# Side-chain replacements in a nanobody directed at a Bacteroidota antitoxin domain

The target was a Bacteroidota protein containing an antitoxin Xre/MbcA/ParS-like toxin-binding domain, and the sequence used may represent only one domain of it. The site was a largely helical surface with a hydrophobic centre and acidic residues at its edges.

Target sequence: MSKKFILEEPAIAYNILDDKDAYSLIYAIKKGIKYTFFEQLSKLGPFTSRDWSGFLHLSERSMQRYKKDGGIFGTVSSEKIVEITMLYKYGVSVFGEKQKFDSWLNIKNVALGGIKPKELLDTSFGIGLIKDELSNIEYGVLA

Starting nanobody (VHH) sequence: DVQLQASGGGSVQAGGSLRLSCVASQNILELATVGWYRQVPGSQRERVALIILVMLIYAGSVEGRFTISRDNAKNSIYLQMNNLKPEDSAVYYCRARLRYDYWGQGTQVTVSS

A model of the two together, with the target as the first chain:
Amino acid sequence: MSKKFILEEPAIAYNILDDKDAYSLIYAIKKGIKYTFFEQLSKLGPFTSRDWSGFLHLSERSMQRYKKDGGIFGTVSSEKIVEITMLYKYGVSVFGEKQKFDSWLNIKNVALGGIKPKELLDTSFGIGLIKDELSNIEYGVLA
Amino acid sequence: DVQLQASGGGSVQAGGSLRLSCVASQNILELATVGWYRQVPGSQRERVALIILVMLIYAGSVEGRFTISRDNAKNSIYLQMNNLKPEDSAVYYCRARLRYDYWGQGTQVTVSS
């Protein structure tokens, strides 16, 4: 019988996870994401291998080595993989359609300083800006 | 405005098998965190199996006996339950979380000794 953990925080950001799911993700991140799992996750979104190389701060050669060897990403890269994937899933739900969100990611955005939103995914601060903008779109902060 | 419909429950002898199905009214399951939960009267609902970011997670009491799967073409998730035990008797609920938290209405599983 699984045990319920009681956490006061942070039901958070995406309205997507309960506390048990969050702990399961943390555990998976600490063990490391296998390349084969990453490969499945990467097919959900519009990001190229070069995009992911940038998001994870790994050379394309390193990425090819993980693929060839069936490697396991380190904790930092694994956290980024999970974080970006969860953000992508939330964004699709906010826009209602994958194609709409994919287009939004790839079009220069004045609210985000005139750059493509996908270009912000290589830093934690940039990911935070995307989360904030998605929340603004979802809840209509300025009516 | 997604509805989940769970089915496939029933009565079975210990050691038997059942396969639960859960169909979503809209195509949301590919991106959703999906799972099966169960509840015995007077107890809290417990997580039995979960698919989160392509990872499969099982309660220890069912690991090796139960298998969760997802068929995106049919908008369905499944729970294959083998080697059933009386303590597996419960109402089983499917769950999908993406933007919102959706629950099926449940399907009764009864395992006789």

Residues are numbered sequentially along each chain, not by an antibody scheme. All structures and binding effects described here were inferred by computation, and none was measured.

In the starting design, CDR2 residues Ile52 to Met55 covered the hydrophobic centre, including target Leu25, Phe37, Leu41 and Met86. Binder Arg47, Arg95 and Arg97 faced the acidic edge formed by target Asp18 and Asp21, while binder Arg99 paired with target Glu138. CDR1 lay against target Lys89. Each round modified the current lead, the best design up to that point.

## Round 1: R97F+L98V

The CDR3 replacements R97F+L98V decreased predicted affinity. Binder Arg97 had formed salt bridges with target Asp18 and Asp21, and Leu98 had rested against target Lys89 and Ser93. The variant could not be placed reliably, so its contacts were unknown. Losing a complementary charge may have been costly in this background, and the starting design remained the current lead.

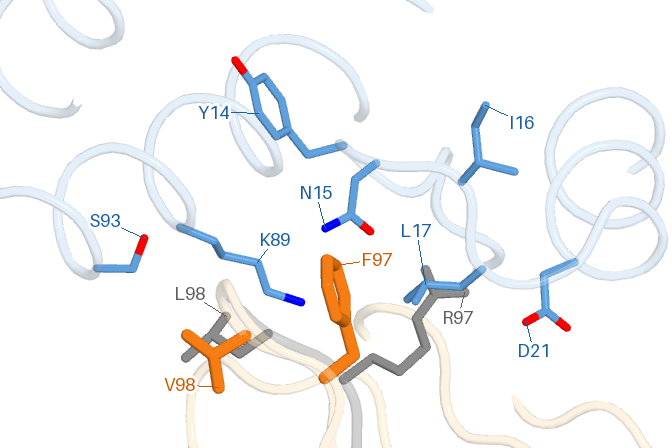
R97F+L98V near target Ile16, Leu17, Asp21, Lys89 and Ser93, with old side chains in gray, new ones in orange and target residues in blue. In every panel, a dashed line is a polar contact in that particular model; the description keeps to bonds found in a majority of the models.

## Round 2: L50F+L53K

Predicted affinity fell with L50F+L53K in CDR2, and the pair was discarded. Binder Leu50 had touched target Asp21, while Leu53 had sat among target Leu25, Leu41, Val82 and Met86. No dependable binding mode emerged. Burying a lysine charge among nonpolar side chains was a plausible penalty, although the bulkier Phe50 could also have contributed.

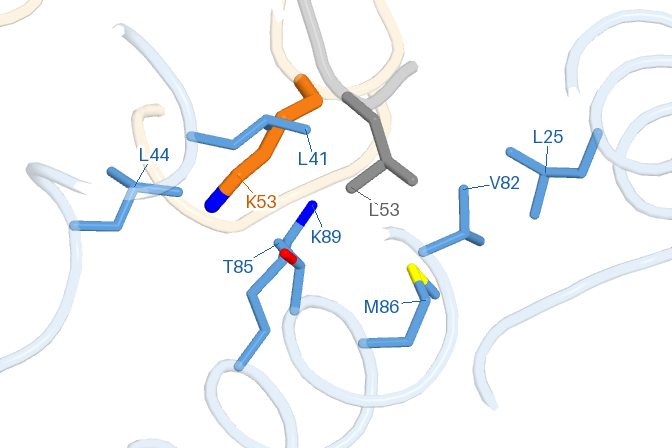
L53K laid onto the earlier design's pose, among target Leu25, Leu41, Val82 and Met86.

## Round 3: L31Y+R99K

L31Y+R99K lowered predicted affinity and was not kept. In CDR1, Leu31 had contacted target Leu44, Lys89 and Val92. In CDR3, Arg99 had bonded to both target Glu138 and the backbone of Ser93. The variant's placement was uncertain, but lysine, although positive, lacks the branched guanidinium group that may have let arginine serve both partners.

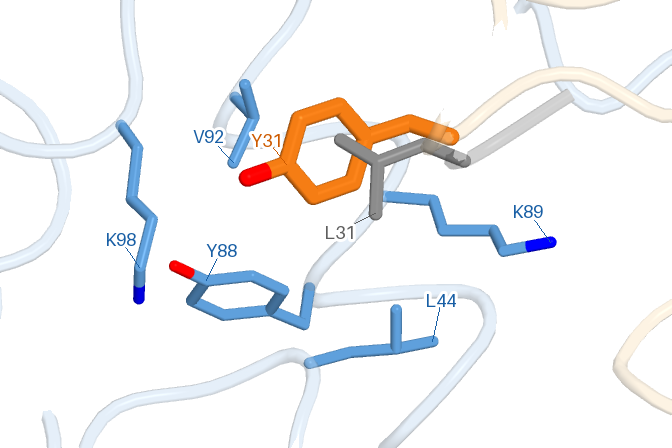
L31Y beside target Leu44, Tyr88, Lys89 and Val92.

## Round 4: I52E+L53F

With I52E+L53F, predicted affinity decreased, leaving the current lead unchanged. Binder Ile52 had lain against target Asp21 and Leu25, and Leu53 in the hydrophobic centre. Modelling gave no trustworthy complex. Glutamate may have been repelled by target Asp21, or the rigid phenyl ring may have fitted poorly into the space left by leucine.

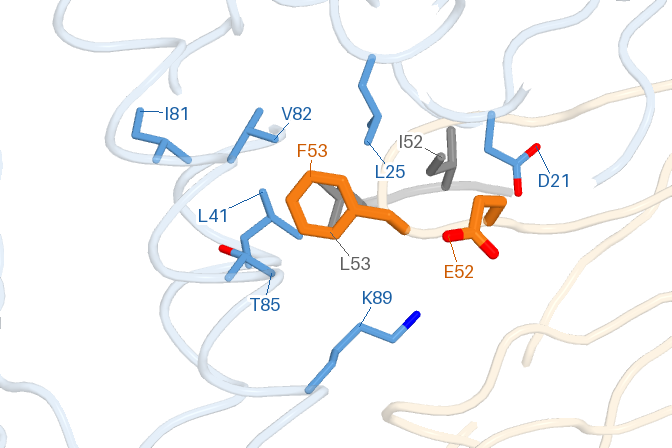
I52E+L53F with target Asp21, Leu25, Leu41 and Val82.

## Round 5: E30D+A32I

The CDR1 pair E30D+A32I increased predicted affinity and became the current lead. Binder Ala32 had only grazed target Lys89, whereas Ile32 nestled against target Ile16, Met86 and Lys89. Position 30 stayed peripheral, exchanging a faint contact with target Leu44 for faint ones with Lys89 and Val92.

Nearby, binder Leu31 lost its packing but kept its backbone hydrogen bond to target Lys89. That lysine also gained a backbone hydrogen bond from binder Leu29 and a contact with Leu53, and binder Arg95 added a salt bridge to target Asp21. The larger nonpolar surface of Ile32 seemed the likeliest cause, though it was not tested alone.

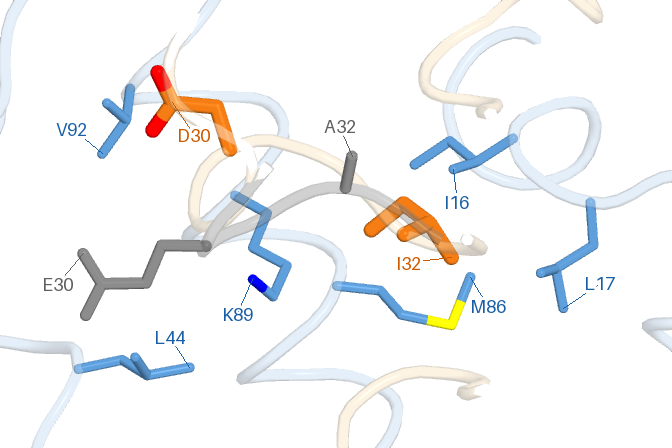
E30D+A32I with target Ile16, Leu44, Met86, Lys89 and Val92.

## Round 6: L31N+R95Y

A large decrease in predicted affinity followed L31N+R95Y, which was rejected. Binder Arg95 had bridged target Asp18 and Asp21, while Leu31 had contributed through its backbone. The new contacts could not be established. Since asparagine could in principle preserve a backbone bond, removing the positive charge from the acidic edge was the more obvious liability.

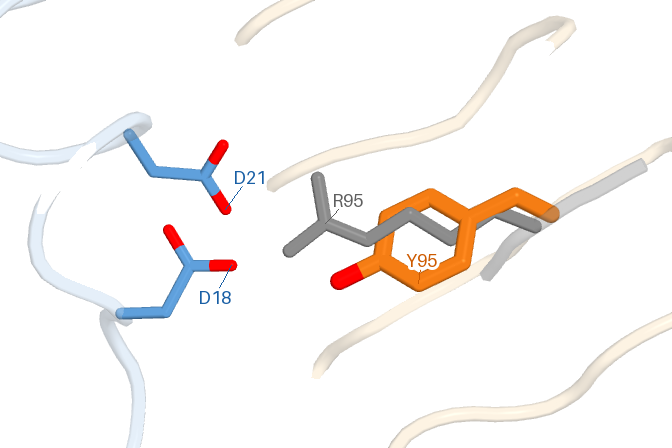
R95Y beside target Asp18 and Asp21.

## Round 7: I32T+R99E

I32T+R99E sharply reduced predicted affinity and was set aside. No reliable arrangement was found, so any explanation rested on the earlier contacts. Threonine offered less nonpolar surface than binder Ile32 had presented to target Ile16, Met86 and Lys89. Glutamate at position 99 put a negative charge where arginine had paired with target Glu138. Either change could have hurt.

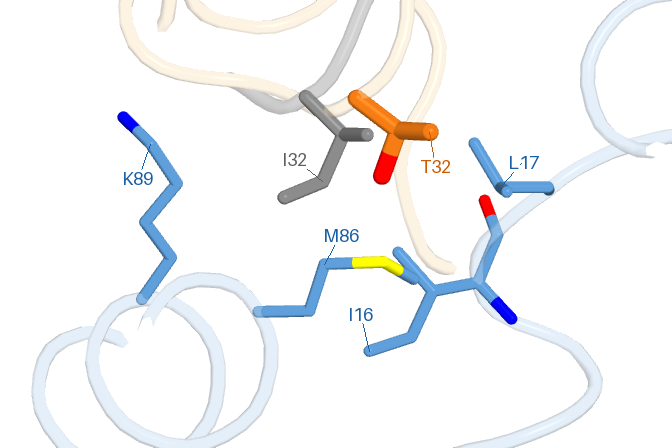
I32T superimposed on the earlier design's pose, with target Ile16, Leu17, Met86 and Lys89.

## Round 8: L98I+D101Y

Predicted affinity declined with L98I+D101Y in CDR3, and the current lead stood. Binder Leu98 had lightly brushed target Ile16 and Ser93, and Asp101 had sat near the like charge of target Asp18. The variant adopted a different pose, with Tyr101 hydrogen-bonding to target Glu133 and touching Asn136, and Ile98 just reaching target Ala111. The result therefore said little about relieving charge repulsion at the original site.

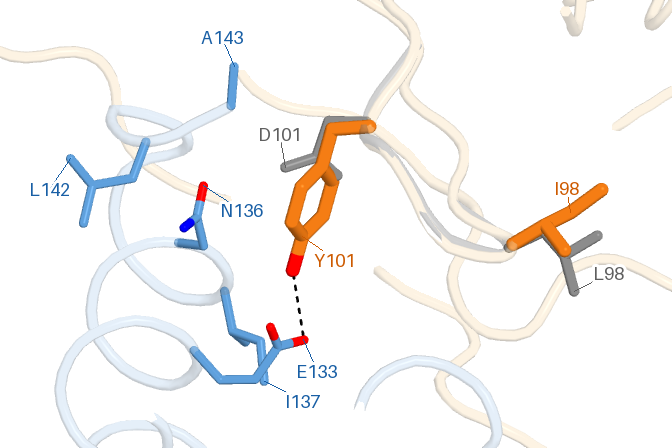
L98I+D101Y with the old binder laid onto the new pose, near target Glu133, Asn136 and Ile137.

## Round 9: T33S+R99L

T33S+R99L brought a decrease in predicted affinity and was dropped. In CDR1, Ser33 preserved the hydrogen bond that threonine had made to target Asp21. Binder Leu99 leaned on target Tyr90 but gave up the salt bridge to Glu138, and binder Val54 lost contact with target Gln40. The new nonpolar contact apparently did not repay these losses.

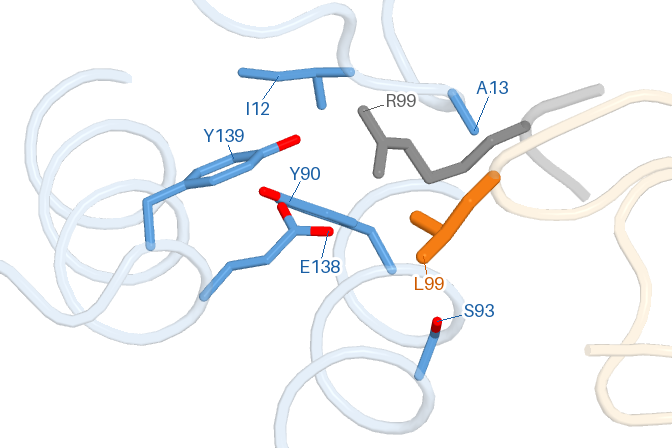
R99L with target Tyr90, Ser93, Glu138 and Tyr139.

## Round 10: L31F+I52L

Predicted affinity rose with L31F+I52L, and both replacements were carried forward. Binder Ile52 had by then contacted only target Asp21, whereas Leu52 also reached Ser24 and Leu25. Phe31 simply retained the backbone hydrogen bond to target Lys89. Contacts between binder Met55 and target Leu25, and binder Arg97 and target Leu17, were lost. Leucine branches farther from the backbone than isoleucine and may have matched this helix better, although a contribution from Phe31 could not be excluded.

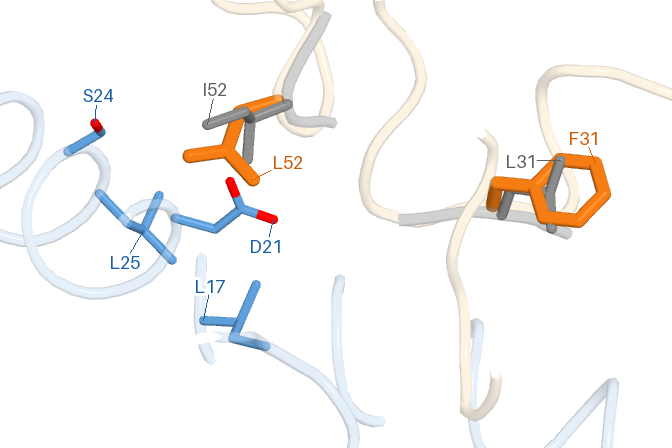
L31F+I52L with target Leu17, Asp21, Ser24 and Leu25.

## Round 11: I32A+L56P

I32A+L56P caused a steep drop in predicted affinity and was not retained. Binder Ile32 had fitted against target Ile16, Met86 and Lys89, while Leu56 in CDR2 had made no consistent contact. The variant had no well-defined position on the target. Alanine presumably sacrificed packing, and proline, which restricts the backbone, may have distorted CDR2.

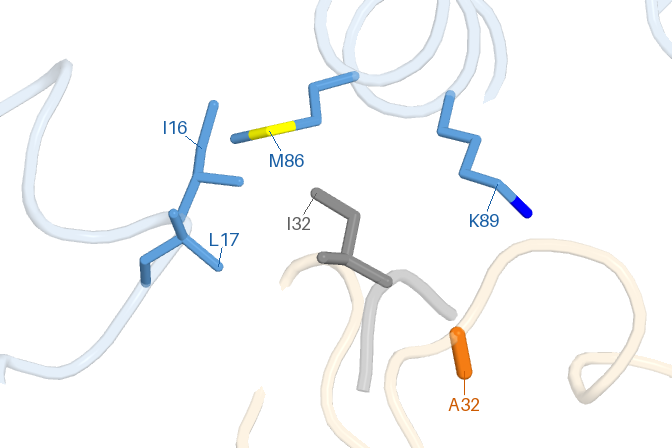
I32A overlaid on the earlier design's pose, beside target Ile16, Leu17, Met86 and Lys89.

## Round 12: I32A+V54P

I32A+V54P left predicted affinity essentially unchanged, and the current lead was kept. The pose differed, however. Binder Ala32 had no persistent partner, and Pro54 met target Ile107, whereas Val54 had covered target Phe37, Gln40 and Leu41. These contacts did not explain the even result, and a different binding mode could not show that Ile32 or Val54 was dispensable in the original one.

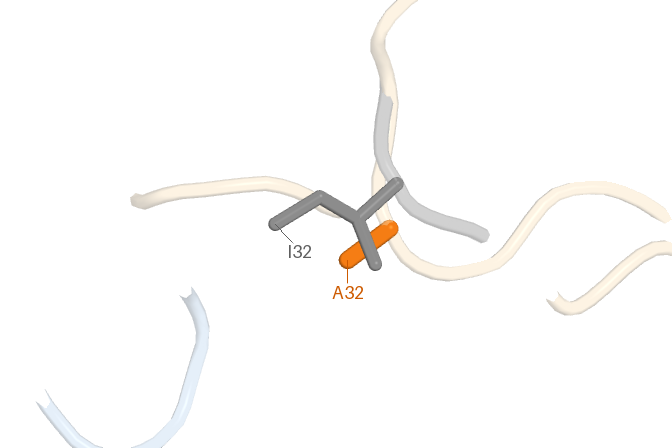
I32A with the old binder laid onto the new pose and no target residue close enough to be drawn.

## Round 13: F31D+R97M

Predicted affinity decreased greatly with F31D+R97M, so neither replacement was adopted. Binder Arg97 had hydrogen-bonded to the backbone of target Asn15 and Ile16, and Phe31 had made its backbone bond to target Lys89. The complex could not be modelled with confidence. Methionine's side chain cannot replace such hydrogen bonds, and aspartate beside binder Asp30 may have unsettled CDR1, but the two effects could not be separated.

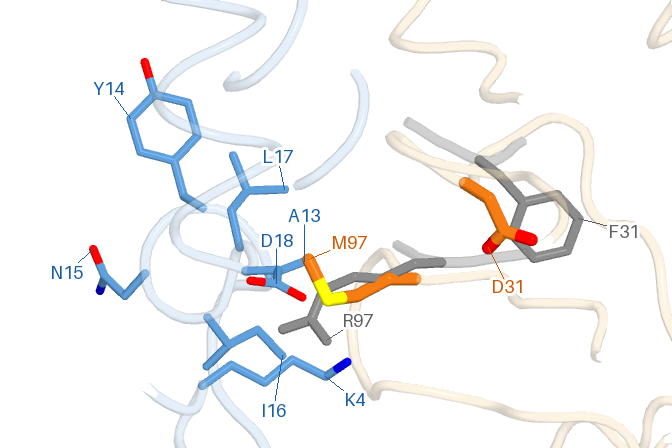
F31D+R97M with target Asn15, Ile16, Leu17 and Asp18.

## Round 14: R97F+L98V

Applied to the current lead, R97F+L98V increased predicted affinity and was retained. Binder Phe97 traded arginine's hydrogen bonds to the target backbone for nonpolar contact with target Ile16 and Leu17. Val98 touched target Ser93 as well as Lys89, which leucine had already reached. Binder Arg99 gained a hydrogen bond to the backbone of target Ser93 and contact with Val94, while binder Thr33 lost its bond to target Asp21.

The same pair had lowered predicted affinity in round 1, when Arg97 still formed salt bridges with target Asp18 and Asp21. Binder Arg95 had since come to engage both, which may have freed position 97 for a hydrophobic role.

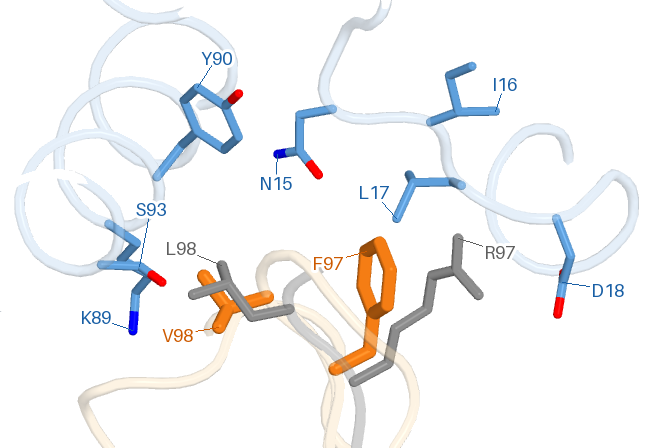
R97F+L98V with target Ile16, Leu17, Lys89 and Ser93.

## Round 15: L50Y+R99Y

L50Y+R99Y produced a large fall in predicted affinity and was discarded. Binder Tyr50 hydrogen-bonded to target Asp21, which leucine had scarcely reached, and Tyr99 lay against target Ala11, Ile16, Tyr90 and Tyr139. However, arginine's bonds to target Ser93 and Glu138 disappeared, as did the contact between binder Ile57 and target Ser24. The aromatic contacts probably could not compensate for the lost polar network.

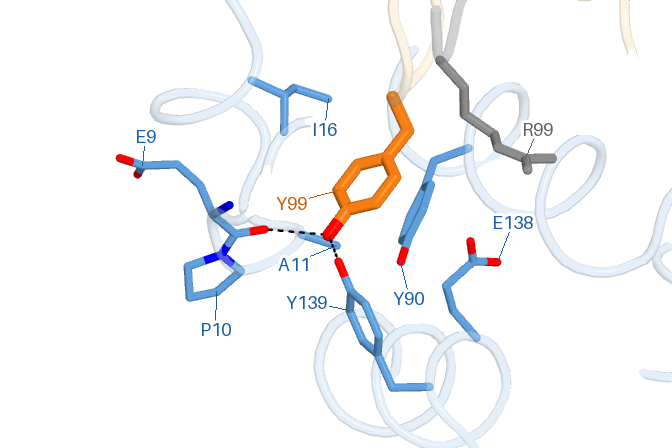
R99Y among target Ala11, Ile16, Tyr90, Glu138 and Tyr139.

## The final design: E30D+L31F+A32I+I52L+R97F+L98V

The best design arose in round 14 and included the replacements from rounds 5 and 10. Its predicted affinity was far higher than that of the starting nanobody, although confidence in the modelled interface was only moderate.

Final sequence: DVQLQASGGGSVQAGGSLRLSCVASQNILDFITVGWYRQVPGSQRERVALILLVMLIYAGSVEGRFTISRDNAKNSIYLQMNNLKPEDSAVYYCRAFVRYDYWGQGTQVTVSS

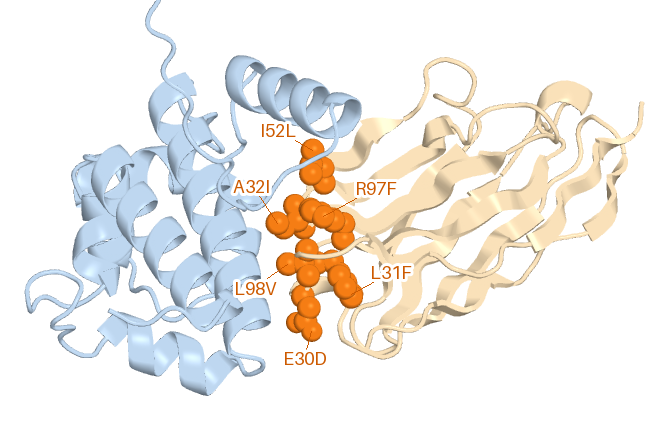
The whole final complex, with the target in pale blue, the binder in pale orange and side chains that differ from the start as orange spheres.

## What the target asked of a binder

The predictions favored nonpolar side chains over the helical centre, where binder Leu52, Leu53, Val54 and Met55 covered target Leu25, Phe37, Leu41, Val82 and Met86. Binder Ile32 extended this patch against target Met86 and Lys89, while positions 29 and 31 held that lysine through backbone hydrogen bonds. At the acidic edges they favored arginine, with binder Arg47 facing target Asp21, Arg95 facing Asp18 and Asp21, and Arg99 linking Ser93 and Glu138. Binder Phe97 against target Ile16 and Leu17, together with a compact Val98, was favored only in the later background.

Predicted affinity decreased in variants that placed a charge at binder position 52 or 53, removed arginine from 95 or 99, put an aromatic ring at 50, or introduced a polar group at 31 or 32. Because every replacement came paired with another, these cautions remained inferences. Overall, the predictions favored a closely fitted hydrophobic centre flanked by arginines that met the target's acidic residues.